# Fitting a minibinder to a restriction endonuclease

How does a small helical protein grip a surface where oily side chains lie among charges and exposed backbone? Covering nonpolar groups is favorable, but polar groups that give up their water need new partners. This site, on a restriction endonuclease from the Terrabacteria group (possibly a single domain of it), poses that problem for an 86-residue minibinder. All structures and binding effects here are computed, not measured, and may be mistaken.

Target sequence: MKARHAPASNDFGADLILEGNERIVIQAKRYSSKEGIKAVQEIYSARGYYKAQTAWVITNNYFTSQAIKLAESTDIQLIDRNKLVDMILNSNNPK

Starting binder: MSLREIIAILLREAIKIKSKFFLGVVLQALLREHKYEGFPDESIEKNAKSPEERRRAEYYKEAIKILEKGDDNAIEELIKLAKKVQ

Modelled complex:
């Protein structure tokens, strides 16, 4: 898979697009309090616009319970700080 | 494709394209330095009051140098550095 920046930055909220067997749209958030439903709503729209199969929101923070509920109902992947750190630090370990 | 595989790809590709936006999120998550403020600057060193805080500020500076160099070992070097902070 290869990454590219979404066109014209802030275009429908997606920051990166991964291209491979499927398309994944990704939003990365920093410098904010807990991420609310706005981030989820934005990447939901971007998934539709870019005709992606999968959408992710990645943050160095945490998500509100409302954002989590919306992401569950819309099949959006939420990667909070703890999950991001775990996946990076254990990238050389299976599982 | 697993989440770990996707994150590994994102890191590698973000370093290649020098995506400061995504790499900033990664560094802040790994190093726990800024309480979500940003890249190291005079405020992180000025506000470092404990030996632990000063040590983390030094790690963050080192991480920025690793990413600016951006060679094939950058991810391994970042992981090694981040494990010292944990």
């Amino acid at each position: 898979m290869k990454a590219r920046h979404a066109p014209a930055s802030n275009d429908f909220g997606a920051d990166l697009i991964l291209e491979g067997n499927e398309r994944i749209v990704i939003q990365a958030k920093r410098y904010s309090s807990k991420e609310g439903i706005k981030a989820v709503q934005e990447i939901y729209s971007a998934r539709g616009y870019y005709k992606a199969q999968t959408a992710w929101v990645i943050t160095n923070n945490y998500f509100t319970s409302q954002a989590i509920k919306l992401a569950e109902s819309t099949d959006i992947q939420l990667i909070d700080r703890n999950k991001l750190v775990d996946m990076i630090l254990n990238s050389n370990n299976p599982k | 494709m697993s989440l770990r595989e996707i994150i590994a790809i994102l890191l590698r590709e973000a370093i290649k394209i020098k995506s400061k936006f995504f790499l900033g999120v990664v560094l802040q998550a790994l190093l726990r330095e800024h309480k979500y403020e940003g890249f190291p600057d005079e405020s992180i060193e000025k506000n470092a009051k404990s030996p632990e805080e000063r040590r983390r500020a030094e790690y963050y500076k080192e991480a920025i140098k690793i990413l600016e160099k951006g060679d094939d070992n950058a991810i391994e070097e970042l992981i090694k550095l981040a494990k010292k902070v944990q």

Each variant is made from, and compared with, the best design so far, called the incumbent. Mutations are always in the binder.

## I to K at position 6

What happens when isoleucine in helix 1 becomes lysine? Predicted affinity rises sharply, and this variant becomes the incumbent. I6 lies against target I24 and W56. K6 gives up I24, keeps W56 and forms a salt bridge with target E22. Lysine probably suits the spot because its carbon chain can cover the ring while its charged tip reaches the acid.

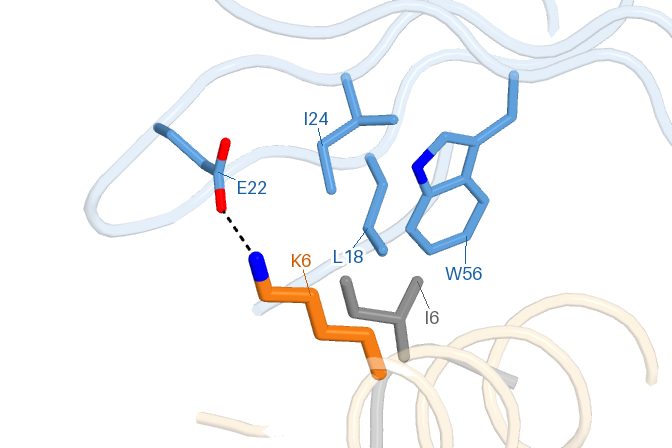
I to K at position 6 near target E22, I24 and W56, with the old side chain gray, the new one orange and target residues blue. Dashes in these pictures mark polar contacts in a single prediction; the text follows the consensus of the predictions, so the two can differ.

## R to K at position 4

Does it matter which basic residue sits here in helix 1? Predicted affinity is essentially unchanged, so the incumbent stays. R4 makes a salt bridge and a backbone hydrogen bond with target D86. K4 loses both, but keeps target M87 and bonds to the backbone of target N93, which may compensate.

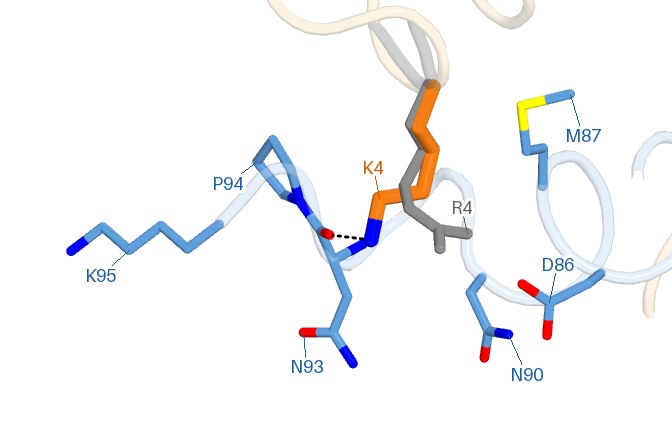
R to K at position 4, with target D86, M87 and N93.

## E to K at position 13

What does reversing this charge in helix 1 do? Predicted affinity falls steeply. E13 rests against target K2 and A3 and hydrogen-bonds to the A3 backbone, whereas K13 merely touches A3. The lost bond and a positive charge near target K2 are likely causes.

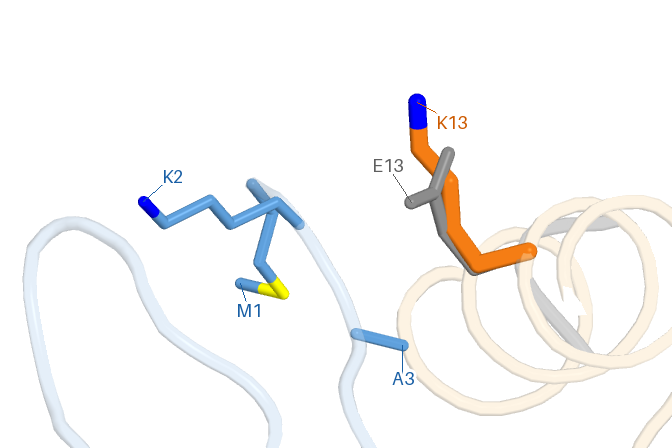
E to K at position 13, beside target M1, K2 and A3.

## L to F at position 3, I to R at position 75

How do a ring in helix 1 and an arginine in helix 5 fare together? Predicted affinity falls. F3 keeps leucine's contacts with target W56, Q77 and M87 and adds target I79. R75 hydrogen-bonds to target S91 and N92, where isoleucine had no steady partner. However, binder I7 loses target I79, and binder A29 loses its backbone bond to target R81. Neither mutation can be blamed alone.

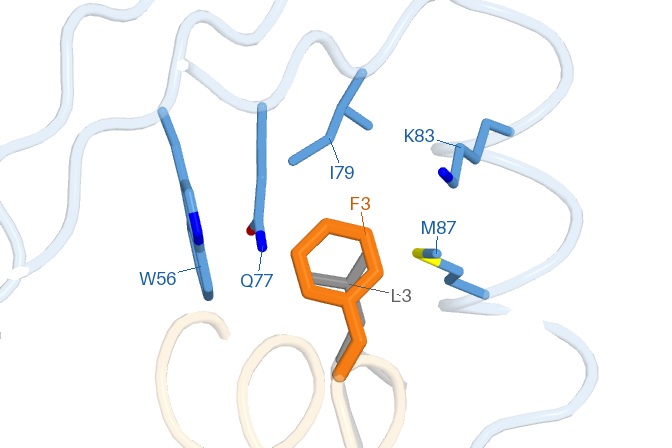
L to F at position 3, with target W56, Q77, I79 and M87.

## L to M at position 3

What about methionine here? Predicted affinity holds steady, and the incumbent remains. M3 keeps leucine's partners and also reaches target I79, so a flexible nonpolar chain seems an equivalent fit.

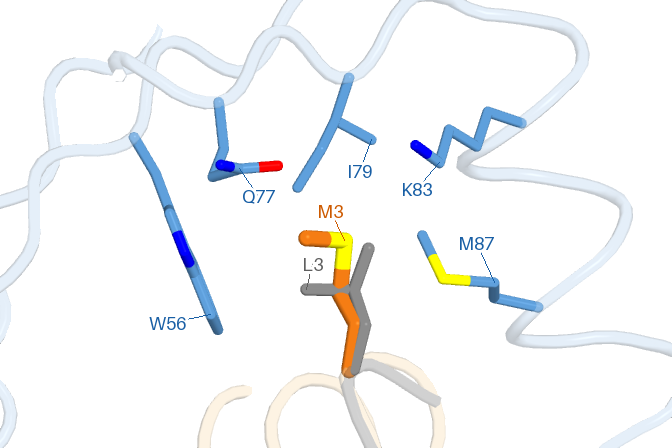
L to M at position 3, among target W56, Q77, I79 and M87.

## I to Y at position 7, E to K at position 76

What follows from tyrosine in helix 1 and a charge reversal in helix 5? The pair brings a fall in predicted affinity. Y7 meets target W56, I79 and M87, as isoleucine does, and either residue at 76 only grazes target N92. Elsewhere, binder R4 loses target M87 and binder L30 loses target V85. The ring may be shifting the helices, but its effect is not isolated.

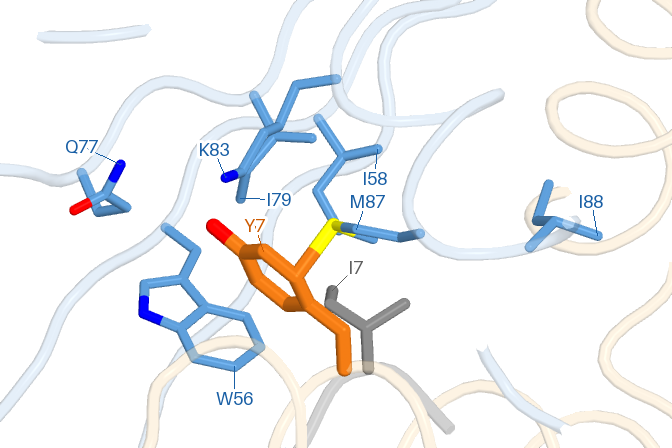
I to Y at position 7, with target W56, I79 and M87.

## L to Y at position 11, K to W at position 18

How does the binder take aromatics in helix 1 and the following loop? Predicted affinity falls heavily, and the variant cannot be placed on the target with confidence. In the incumbent, L11 contacts target I88 and K18 just brushes target H5. Crowding is possible, but without a reliable structure the cause remains open.

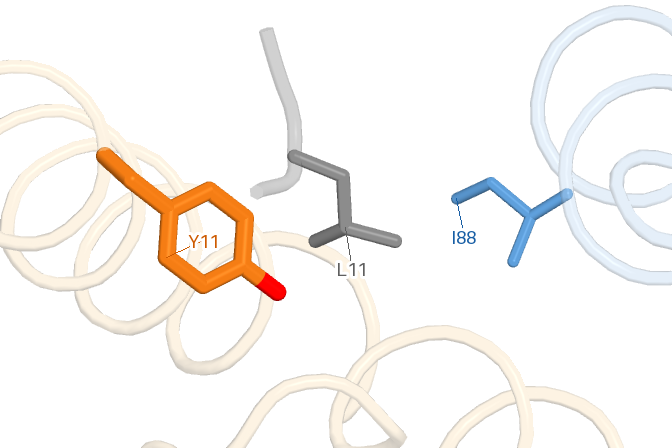
L to Y at position 11 near target I88, with the variant overlaid on the earlier design's pose.

## I to Y at position 9

What does tyrosine do at this helix 1 position? Predicted affinity falls. Y9 keeps isoleucine's contact with target M1 and adds a hydrogen bond to its backbone. These contacts do not explain the decline.

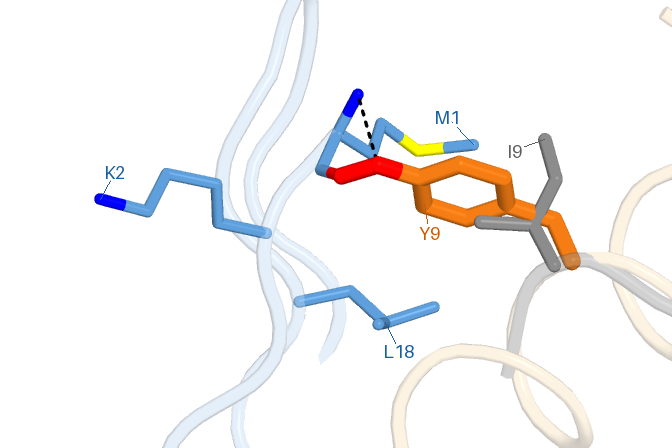
I to Y at position 9, near target M1, K2 and L18.

## L to I at position 10

Are these isomers interchangeable in helix 1? No: predicted affinity falls. Both touch target I26 and W56, and I10 adds target L18, but binder I7 loses target I79 and binder S19 loses target H5 and L16. Isoleucine branches closer to the backbone, which may change how the helix sits.

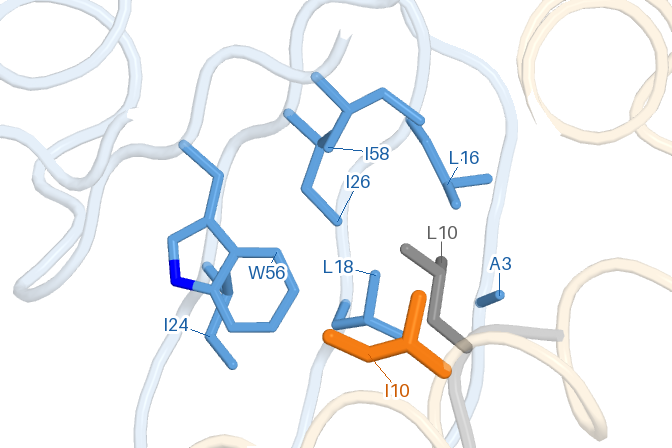
L to I at position 10, with target L18, I26 and W56.

## R to Q at position 4, I to T at position 7

What comes of neutral polar residues at both helix 1 sites? Together they make predicted affinity fall. Q4 exchanges arginine's contacts with target D86 and M87 for a hydrogen bond to the target N90 backbone. The smaller T7 keeps target M87 but loses W56 and I79. Either change could be responsible.

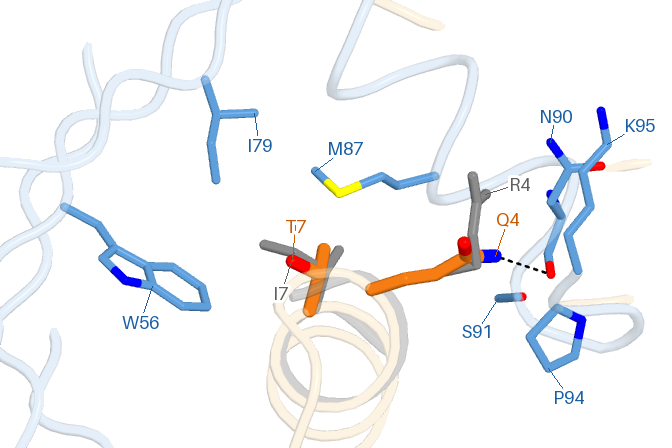
R to Q at position 4 and I to T at position 7, with target W56, I79, M87 and N90.

## R to Q at position 4

And glutamine by itself? Predicted affinity stays level, leaving the incumbent in place. Q4 again trades target D86 for the N90 backbone, this time retaining M87. The salt bridge therefore looks dispensable, and the previous fall points to threonine at 7, probably through lost nonpolar contact.

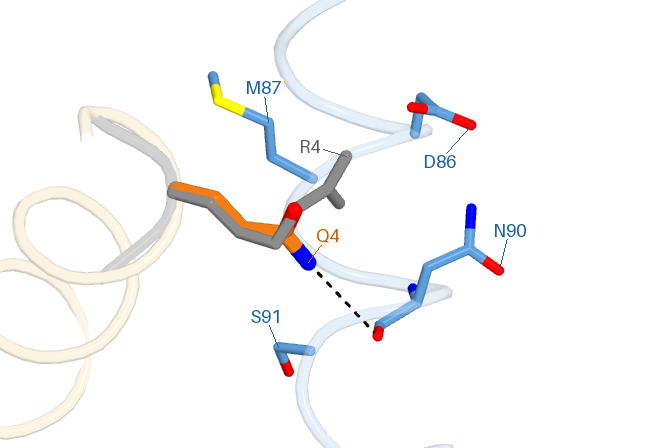
R to Q at position 4, beside target D86, M87 and N90.

## S to H at position 19, I to A at position 75

What results from histidine in the loop after helix 1 and alanine in helix 5? Predicted affinity rises, and both mutations pass into the new incumbent. H19 keeps serine's contacts with target H5 and L16 and reaches target D15, hydrogen-bonding to its backbone. Binder I17 gains a backbone bond to target H5, and binder K83 meets target L89. Neither residue at 75 has a steady target contact. Better anchoring of the loop is plausible, although the mutations are not tested separately.

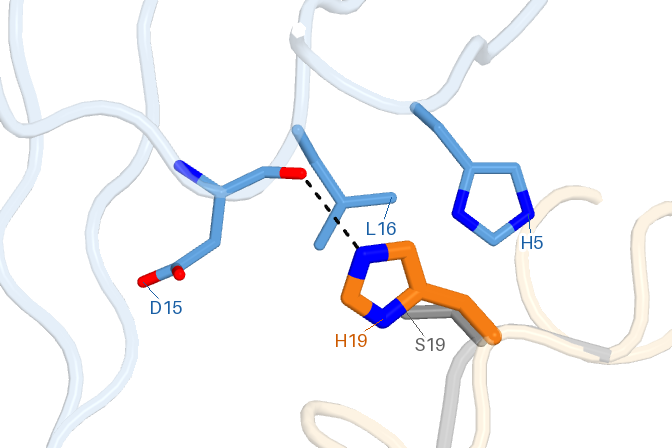
S to H at position 19, with target H5, D15 and L16.

## L to M at position 3, on the H19/A75 design

Does methionine behave differently in this setting? Predicted affinity shows no clear change, and leucine stays. M3 again adds target I79 to W56, Q77 and M87, without evident benefit.

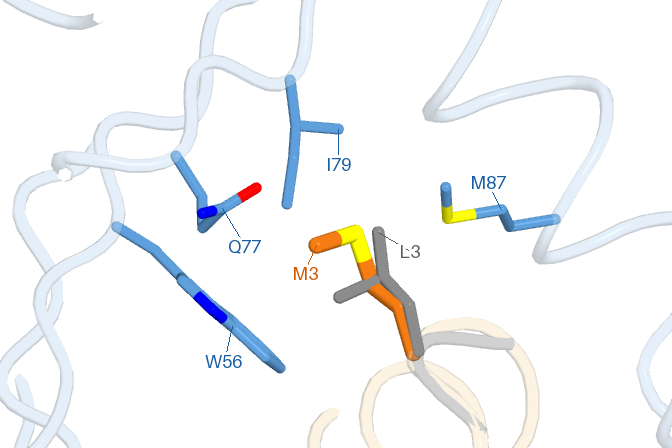
L to M at position 3, against target W56, Q77, I79 and M87.

## R to K at position 4, on the H19/A75 design

How does lysine compare now? It leaves predicted affinity about the same, and arginine is kept. K4 retains target M87 and S91 but loses arginine's salt bridge to D86 and hydrogen bond to the N90 backbone. Those polar links seem to contribute little overall, perhaps because water competes for them.

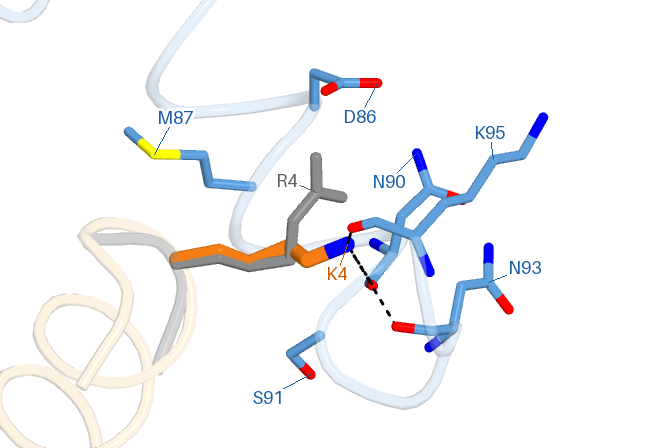
R to K at position 4, with target D86, M87, N90 and S91.

## F to D at position 21, R to P at position 32

What do an acid in helix 2 and a proline in the next loop do? Predicted affinity hardly moves, and neither is adopted. F21 lies against target D15 and A28, while D21 puts a like charge near D15. P32 loses arginine's faint contact with target R81. New contacts, including binder F22 with target A28, may offset these costs.

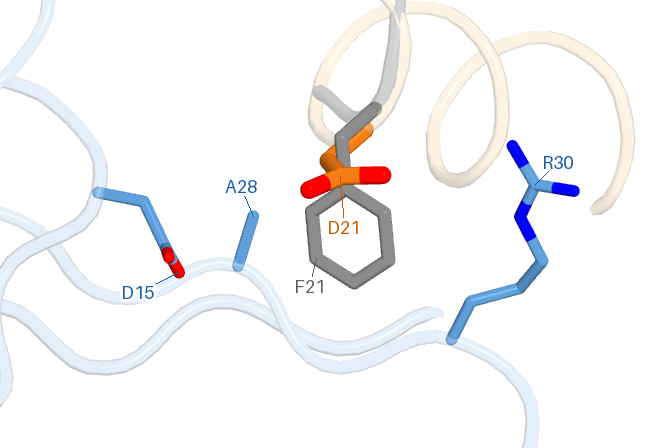
F to D at position 21, near target D15, A28 and R30.

## E to K at position 42

Does a charge reversal in helix 3 register? Predicted affinity is much the same, so the incumbent stands. Neither residue makes steady contact with the target, which fits the result.

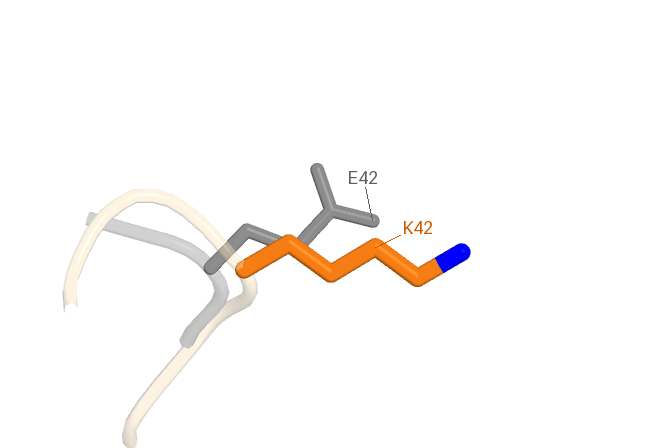
E to K at position 42, with no target residue close enough to draw.

## K to W at position 6

How does tryptophan compare with lysine here? Predicted affinity falls sharply. W6 touches target M1, I24 and W56 but forfeits the salt bridge to E22. Both isoleucine and tryptophan trail lysine, suggesting that pairing with the acid is worth more than extra nonpolar contact.

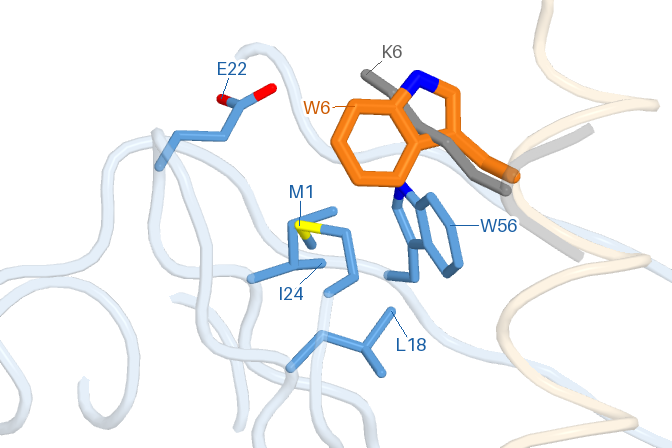
K to W at position 6, with target M1, E22, I24 and W56.

## L to F at position 3, E to F at position 5

What happens with two phenylalanines early in helix 1? Predicted affinity falls. F3 adds target I79 and K83 to leucine's partners, and F5 reaches target P94, where glutamate had no steady contact. Binder I7 loses target I79, as in the earlier F3 variant. That makes the ring at 3 a suspect, though it is never tested alone.

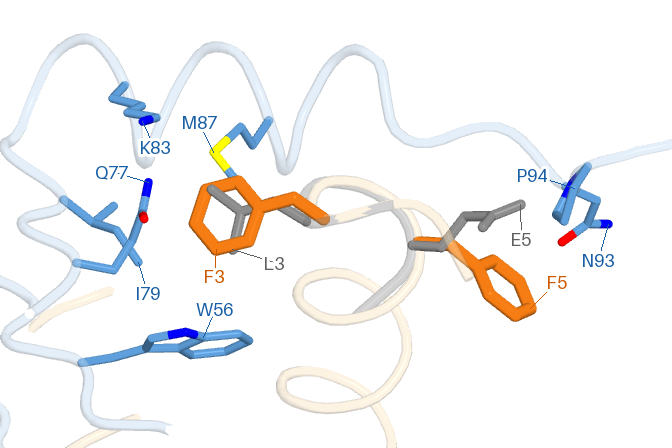
L to F at position 3 and E to F at position 5, with target W56, I79, K83 and P94.

## The resulting design

The best design carries I to K at position 6, S to H at position 19 and I to A at position 75. Its predicted affinity is far above the starting binder's, and its interface is modelled with confidence.

Final binder: MSLREKIAILLREAIKIKHKFFLGVVLQALLREHKYEGFPDESIEKNAKSPEERRRAEYYKEAIKILEKGDDNAAEELIKLAKKVQ

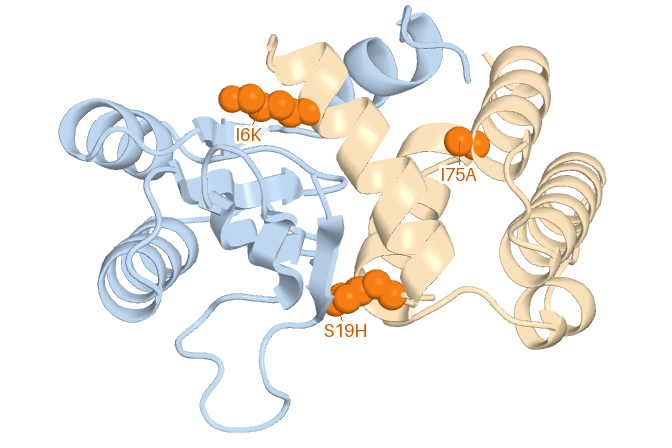
The whole final complex, with the target pale blue, the binder pale orange and side chains that differ from the start as orange spheres.

## What this target wants

The predictions favor aliphatic side chains along helix 1: leucine or methionine at 3, isoleucine at 7 and leucine at 10, all against target W56 and its neighbors. Binder F22, V26, L30 and I79 extend the nonpolar interface over target L16, I58, V85, I88 and L89, though they are never varied.

Around that core, the predictions favor lysine at 6 to pair with target E22 and glutamate at 13 to bond with the target A3 backbone. Histidine at 19, reaching the target D15 backbone, is favored in company with alanine at 75. Position 4 accepts arginine, lysine or glutamine.

They argue against isoleucine or tryptophan at 6, lysine at 13, tyrosine at 9, isoleucine at 10 and probably threonine at 7. Aromatics at 3, 5, 7, 11 and 18 call for caution, although that evidence comes only from paired mutations. On this surface, matching shape and polar partners appears to matter more than adding bulk.